The target is the PaREP1/PaREP8 domain-containing protein from Thermoprotei.

Target sequence: MVWKLVEEKPLDEADEANLRELAWATGWSVDDVVDDLRNGWGDPLGRVDRYREMFERYYREALELVDRDARQAAEKLWGAVTALVKLHASLKRVFFAWWDHGKLYNYVTHNVEEEHRELFYHLLMTGRELHRYFYEGDLDRDTFINFWNKAVKLLEEAKEVVYRLSAKAVQKE

Starting nanobody, numbered sequentially along the chain: QVQLQESGGGLVQAGGSLRLSCAASGSTISDYLTTWYRQAPGKQREWVATMLDDGTLIYASSVEGRFTLSRDNAKNTVYLQMNSLKPEDTAVYYCNLDKGRDYYWGQGTQVTVSS

Modelled complex:
């Protein structure tokens, strides 16, 4: 089914439902999921600019929404988290197909430098809480704000790690 | 439908040990990420340890070397062995199962470490 998109075969209703499920899991638009499924099989370095653009766009949108639509802001921040992990993978030249939260933790364990692993584990766990809030809507305002502030702090720290890696990759080319 | 039962908490002196259990019903525990969190009064919930779906064990730096995760598939249970306990380990400990849209919490078990 996912492999049908790579082969550019026609989609039926079940395929479209699966796309929406992947969009939900990643926190990405359906268009961004389709783009990644079609174009993500080549050299990982060829995806760096795309994942950086996605990360920056989702992060900006999250910050713009937080005062007006906290649930949507939480989902956009999750999309930024998952895009940042894909950006890290592309910079490390690691082929990484997304399936679920376990795959994100496995990626971090095997591919993130030891001194940064706990940062990324915390980012994923806090982002998961915000992702759950998007569809459950069950946090009061003070609890949401606490999770949000923690997630933004962690994301800024992780961004610096990944962007430092990005600067090194450009200099070597 | 899925239910989690934490157990094994209690009062223990500093330096002592406890083993927490997270028993699942209505689902196979090995299909999920299993995470222990803890929350002391007036503090934010804190990550303790996670068993990944491939069996990899990850720990927060505050507990690494003292706490150990394990699983018994026949009992559908994940364990947190807590050794060399310190007063700062005092908290309610929660078990969480995470897979896709499935996100389940137990009720928690109290751990109190006296000096």
């Amino acid at each position: 089914m996912v492999w049908k998109l790579v082969e550019e075969k026609p989609l039926d209703e079940a395929d479209e439902a699966n796309l929406r499920e992947l969009a939900w899991a990643t926190g990405w638009s359906v268009d961004d999921v389709v783009d990644d499924l079609r174009n993500g099989w080549g050299d990982p370095l060829g995806r760096v600019d795309r994942y950086r653009e996605m990360f920056e766009r989702y992060y900006r949108e999250a910050l713009e929404l937080v005062d007006r639509d906290a649930r949507q802001a939480a989902e956009k921040l999750w999309g930024a988290v998952t895009a940042l992990v894909k950006l890290h993978a592309s910079l490390k030249r690691v082929f990484f197909a997304w399936w679920d939260h376990g795959k994100l933790y496995n990626y971090v364990t095997h591919n993130v430098e030891e001194e940064h692993r706990e940062l990324f584990y915390h980012l994923l766990m806090t982002g998961r809480e915000l992702h759950r809030y998007f569809y459950e809507g069950d946090l009061d305002r003070d609890t949401f704000i606490n999770f949000w502030n923690k997630a933004v702090k962690l994301l800024e720290e992780a961004k610096e790690v990944v962007y430092r890696l990005s600067a090194k990759a450009v200099q070597k080319e | 439908q899925v239910q989690l039962q934490e157990s094994g908490g209690g009062l223990v002196q500093a330096g002592g040990s406890l083993r927490l259990s997270c028993a699942a019903s209505g689902s196979t525990i090995s299909d999920y990420l299993t995470t222990w969190y803890r929350q002391a009064p007036g503090k934010q919930r804190e990550w303790v340890a996670t068993m990944l779906d491939d069996g990899t064990l990850i720990y927060a730096s505050s507990v690494e070397g003292r706490f150990t995760l394990s699983r018994d598939n026949a009992k559908n249970t994940v364990y947190l062995q807590m050794n060399s306990l310190k007063p700062e380990d005092t908290a309610v400990y929660y078990c969480n199962l995470d897979k896709g849209r499935d996100y389940y919490w137990g009720q928690g078990t109290q751990v109190t470490v006296s000096s």

Every structure and outcome here reflects a computational prediction of the interface, not a laboratory measurement.

The first mutant, D98L/Y103D, alters the nanobody's CDR3, where D98 forms a salt bridge with target R128, and Y103 lies against target R128, E129 and R132, hydrogen-bonding to E129. Compared with the starting design, which serves as the baseline, the modelled interface deteriorates sharply. No reliable binding pose emerges, so the cause must be inferred: this baseline may depend on the salt bridge, the aromatic packing or both.

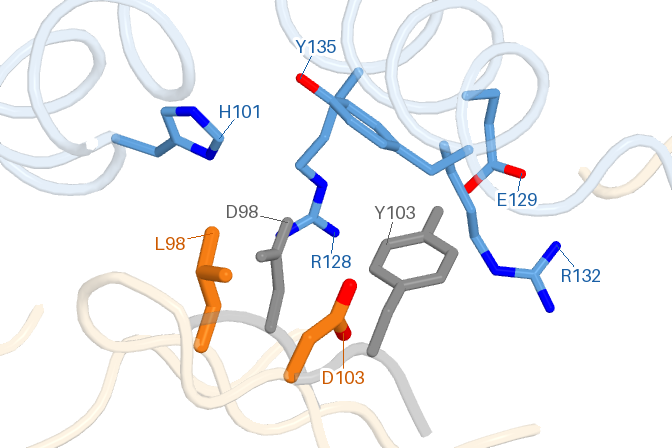
D98L and Y103D, with old side chains in gray, new ones in orange and target residues, including R128, E129 and R132, in blue. The close-ups each come from a single predicted structure, whose polar contacts are dashed; a bond that most other predictions lack is treated as absent in the text.

In T50L/G100S/Y103D, the same tyrosine mutation joins changes at CDR2's T50, which grazes target M125, and CDR3's G100, which has a backbone hydrogen bond with target R128. The combination is predicted to weaken binding. L50 meets target Y105, S100 hydrogen-bonds to target E21, and D103 pairs with target R132. However, D103 also sits near target E136, and framework R45 near target R132, so repulsion between like charges may outweigh the gains.

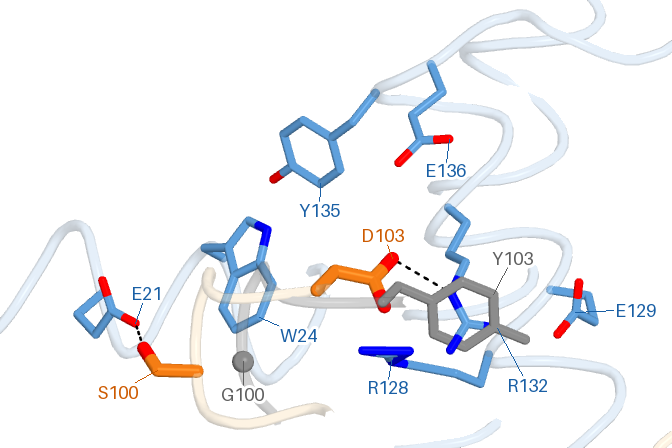
G100S and Y103D near target E21, R128, R132 and E136.

L33M/D53R replaces a CDR1 leucine that rests on target G102 and Y105, and a CDR2 aspartate that brushes target N106. It is expected to reduce affinity greatly, and its placement on the target is uncertain. Flexible methionine may fit less snugly, or arginine may be repelled by target K103.

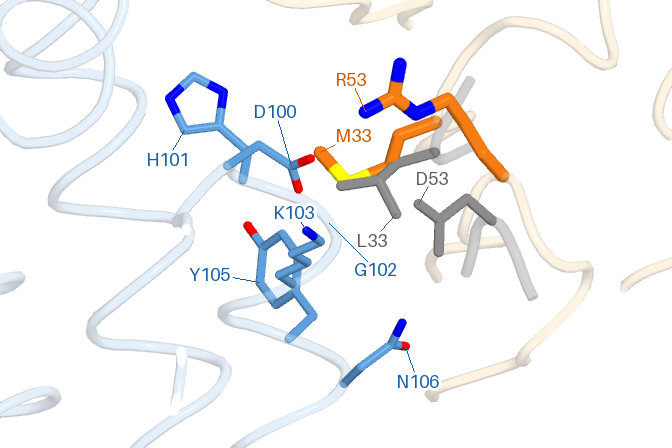
L33M and D53R beside target G102, K103, Y105 and N106.

I58D/G100S/Y103D puts a charge in CDR2 where I58 leans on target Y121, and changes two CDR3 residues that touch target R128. Predicted binding is much weaker, with no dependable pose. Giving up two hydrophobic side chains together may leave too little packing.

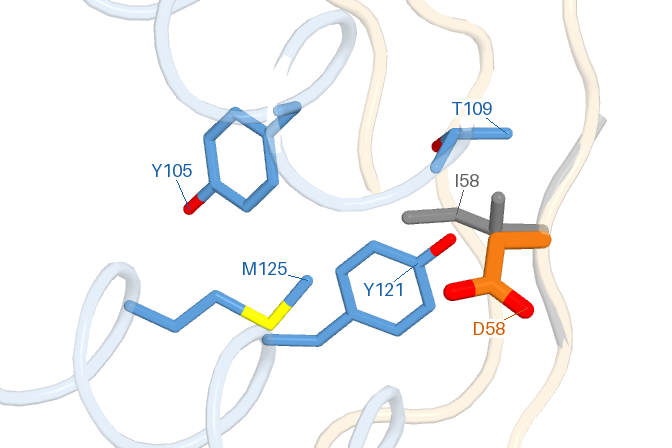
I58D, overlaid on the baseline pose, with target Y105, Y121 and M125.

L33N/D102Y makes the residue over target G102 and Y105 polar and enlarges CDR3's D102, which only skims target R128. The modelled interface deteriorates severely, leaving no trustworthy contacts. Asparagine is close to leucine in size, so lost hydrophobicity is a plausible cause, although D102Y could contribute.

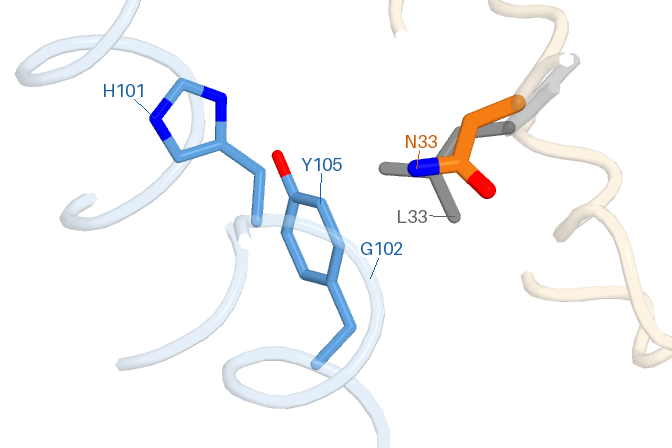
L33N against target H101, G102 and Y105.

T56L/D98L introduces leucines at CDR2's T56, in marginal contact with target T109, and at the aspartate paired with target R128. A large drop in affinity is expected, and the nanobody finds no clear position. D98L is shared with the first mutant, suggesting that the salt bridge helps anchor this baseline.

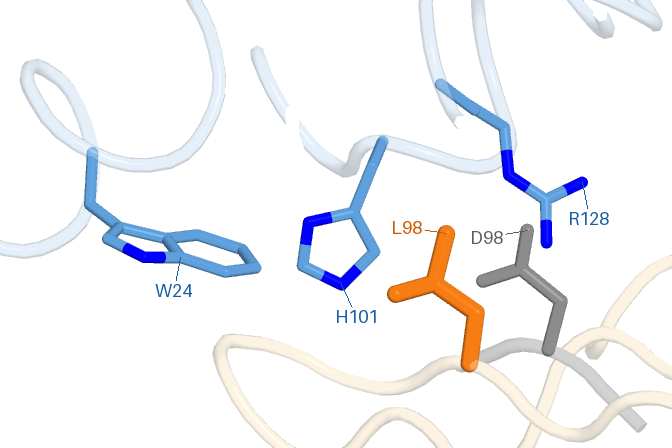
D98L with target W24, H101 and R128.

I29F/Y103D changes a CDR1 residue with no steady target contact, along with the tyrosine covering target R128, E129 and R132. Predicted binding is essentially unchanged, and the baseline stays. D103 forms salt bridges with both arginines, and framework Y37 and Q44 gain hydrogen bonds to target R132 and F147, while G100 loses its bond to target R128. Charge pairing apparently offsets the missing ring, which points toward D98L as the first mutant's problem.

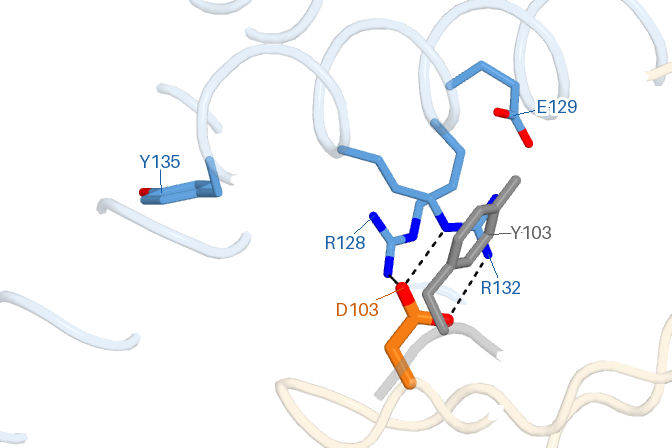
Y103D among target R128, E129, R132 and Y135.

G100Y/R101K alters the glycine bonded to target R128 and its CDR3 neighbour R101, which pairs with target E21 and lies against target W24. This is predicted to weaken binding drastically, and no convincing complex results. Tyrosine may crowd the loop, or lysine, though still positive, may be a poor substitute for arginine's flat guanidinium group against tryptophan.

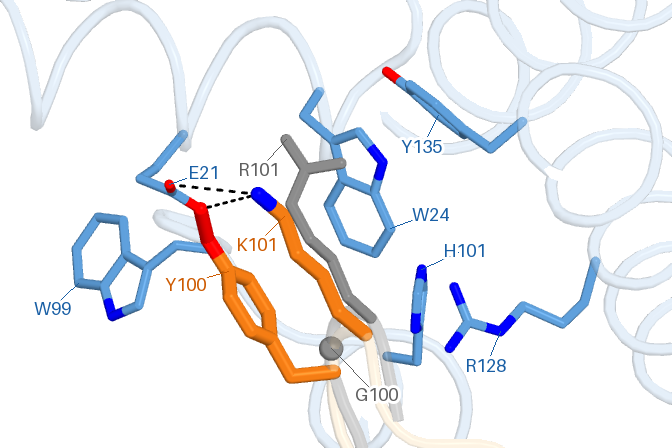
G100Y and R101K near target E21, W24 and R128.

I29L/T50L/D98L places leucine at a position without stable contacts, at one grazing target M125, and at the salt bridge to target R128. The modelled interface deteriorates greatly and the pose is unresolved. The lost bridge is again a suspect, and the other two leucines do not make up for it.

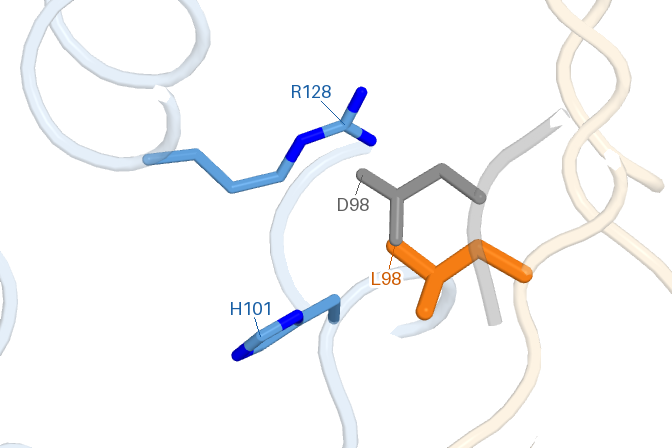
D98L beside target H101 and R128.

L33F/Y103G adds a ring where leucine meets target G102 and Y105, and removes the one spanning target R128, E129 and R132. Expected affinity falls steeply, with no reliable geometry to inspect. Phenylalanine may be too bulky, while glycine offers neither packing nor charge.

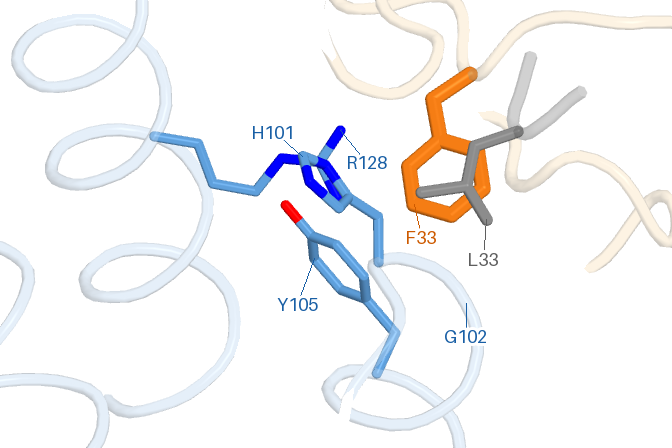
L33F with target H101, G102, Y105 and R128.

L33F/T50S/D98A combines that phenylalanine beside target Y105 with smaller residues at the contacts to target M125 and R128. It is predicted to weaken binding severely. With no settled pose, crowding at position 33 cannot be separated from the lost salt bridge or the trimmed threonine.

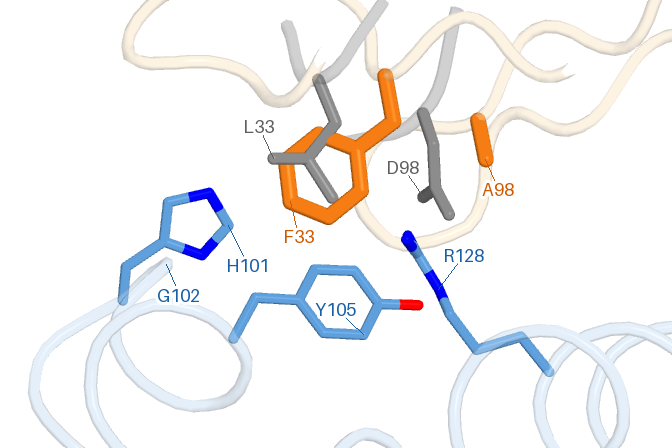
L33F and D98A facing target G102, Y105 and R128.

L33F/D102R again replaces the leucine on target G102 and Y105, now with a charge reversal at the fringe of target R128. The modelled interface deteriorates just as decisively, and placement is uncertain. The recurring phenylalanine is a likely contributor, but two nearby arginines could also repel each other.

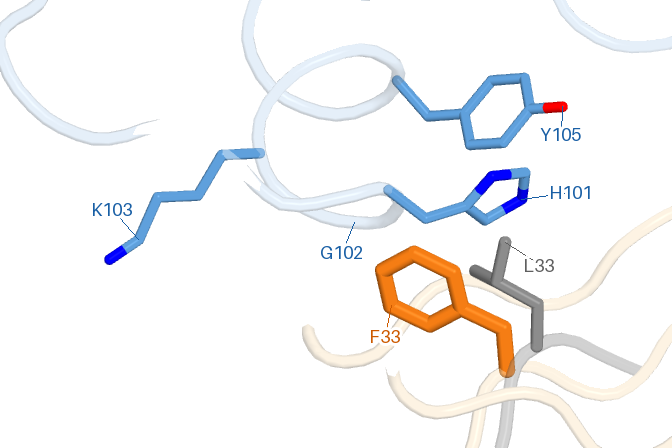
L33F near target H101, G102, K103 and Y105.

L33V/D54N/R101N shortens that same leucine, neutralizes a CDR2 aspartate lightly touching target N106, and removes the arginine engaging target E21 and W24. The mutant is expected to reduce affinity sharply and yields no credible pose. Asparagine lacks arginine's reach and charge, which may explain the loss, though valine may also pack poorly.

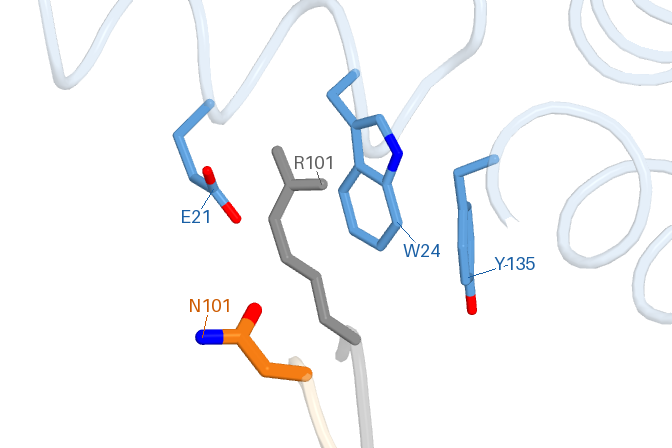
R101N, overlaid on the baseline pose, with target E21, W24 and Y135.

T50L/I58D/G100S changes the threonine grazing target M125, the isoleucine on target Y121 and the glycine bonded to target R128. The modelled interface improves, and all three mutations enter the baseline. L50 and D58 both press against target Y121, D58 also hydrogen-bonds to it, and S100 has backbone hydrogen bonds with target H101 and R128.

The framework adjusts too: Y37 gains contacts with target Y105 and M125, W47 trades packing on target M125 for a backbone hydrogen bond with target H122, and R45 loses its salt bridge to target E129. Each mutation has appeared in a losing mutant, so the combination seems to matter. Perhaps L50 supplies the hydrophobic contact that frees position 58 to be polar.

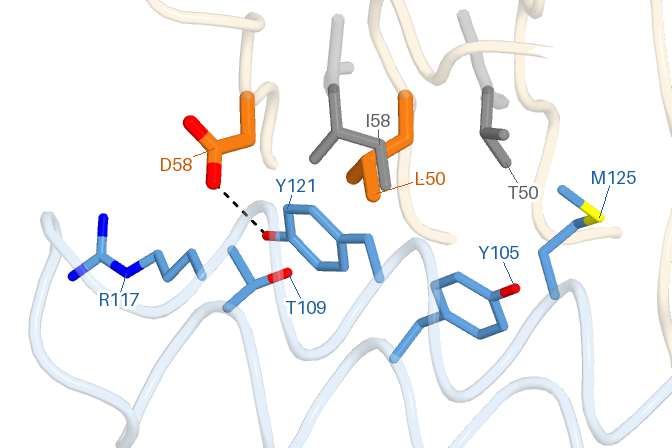
T50L and I58D around target Y105, R117, Y121 and M125.

D53S/D54N removes two CDR2 charges. In the new baseline, D53 forms a salt bridge with target K103 and a hydrogen bond with target N106, while D54 skims target N106 and H110. Binding is predicted to weaken greatly, and the pose becomes indeterminate. D53 has more to lose and is the likelier cause, though neither mutation is tested alone.

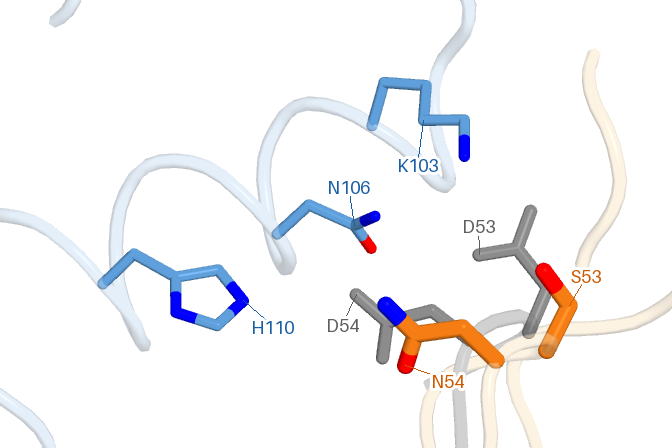
D53S and D54N, overlaid on the baseline pose, with target K103, N106 and H110.

L50T/S100G/Y103D reverts the leucine on target Y121 and the serine bonded to target H101 and R128, and replaces the tyrosine over target R128, E129 and R132. The modelled interface deteriorates steeply, without a dependable pose. As in I58D/G100S/Y103D, D58 is left without L50, consistent with the aspartate needing a hydrophobic neighbour.

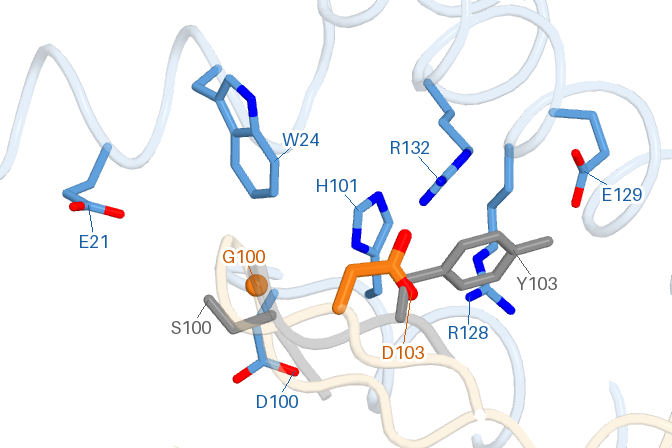
S100G and Y103D near target H101, R128, E129 and R132.

D98L/Y103D is now applied to the current baseline, where D98 still pairs with target R128 and Y103 still covers target R128, E129 and R132. It is expected to enhance affinity, and both mutations are kept. L98 nestles against target H101, G102, Y105 and R128, while D103 takes over the salt bridge to R128. Nanobody D54 gains a hydrogen bond to target H110, whereas Y37, S100 and W105 lose theirs to target Y105, R128 and E129, respectively.

Relocating the charge plausibly lets position 98 add hydrophobic packing without leaving the arginine unpaired. The identical pair fares very poorly in the starting design, so its benefit depends on the T50L/I58D/G100S background, which may hold the nanobody in place for the exchange.

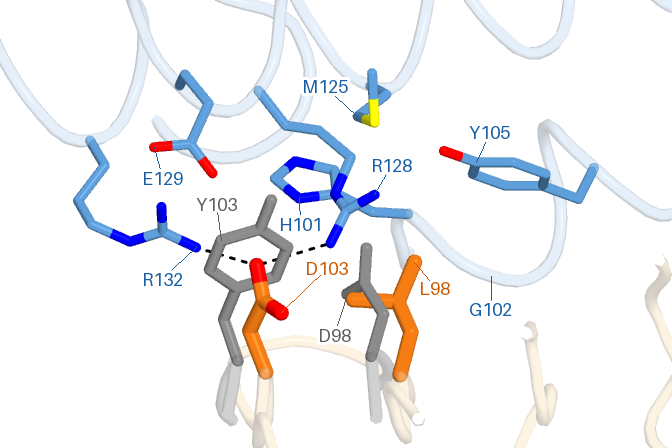
D98L and Y103D with target H101, G102, Y105, R128 and R132.

The best design overall carries T50L/I58D/D98L/G100S/Y103D and is predicted to bind far more strongly than the start, with a confidently modelled interface.

Final sequence: QVQLQESGGGLVQAGGSLRLSCAASGSTISDYLTTWYRQAPGKQREWVALMLDDGTLDYASSVEGRFTLSRDNAKNTVYLQMNSLKPEDTAVYYCNLLKSRDDYWGQGTQVTVSS

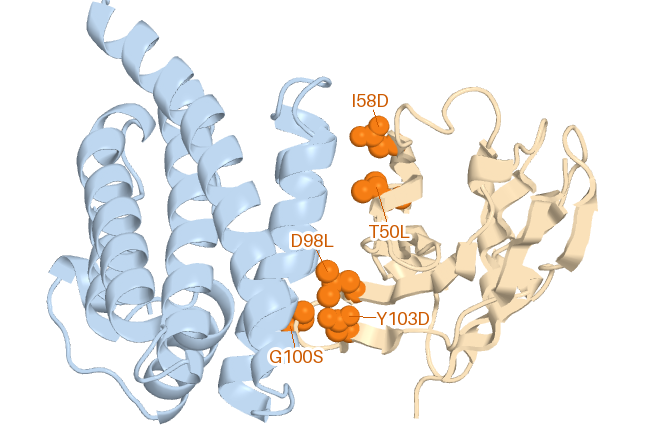
The whole final complex, with the target pale blue, the nanobody pale orange and the mutated side chains as orange spheres.

Against this target, the predictions favor a hydrophobic centre ringed by matched charges. Nanobody L33, L52 and L98 gather around target Y105, W47 and L50 cover target Y121, and Y37 and R45 lie against target M125. Around them, the favored residues are aspartates at 53, 58 and 103, paired with target K103, R117 and R128, and arginine at 101 for target E21 and W24.

The predictions argue against replacing L33 or R101, stripping the charges from positions 53 and 54, or putting bulky residues at 100 or 102, although each warning comes from combined mutations. They also favor keeping partners together: D58 with L50, and L98 with an acidic residue at 103 for target R128, on a nanobody that already carries L50, D58 and S100.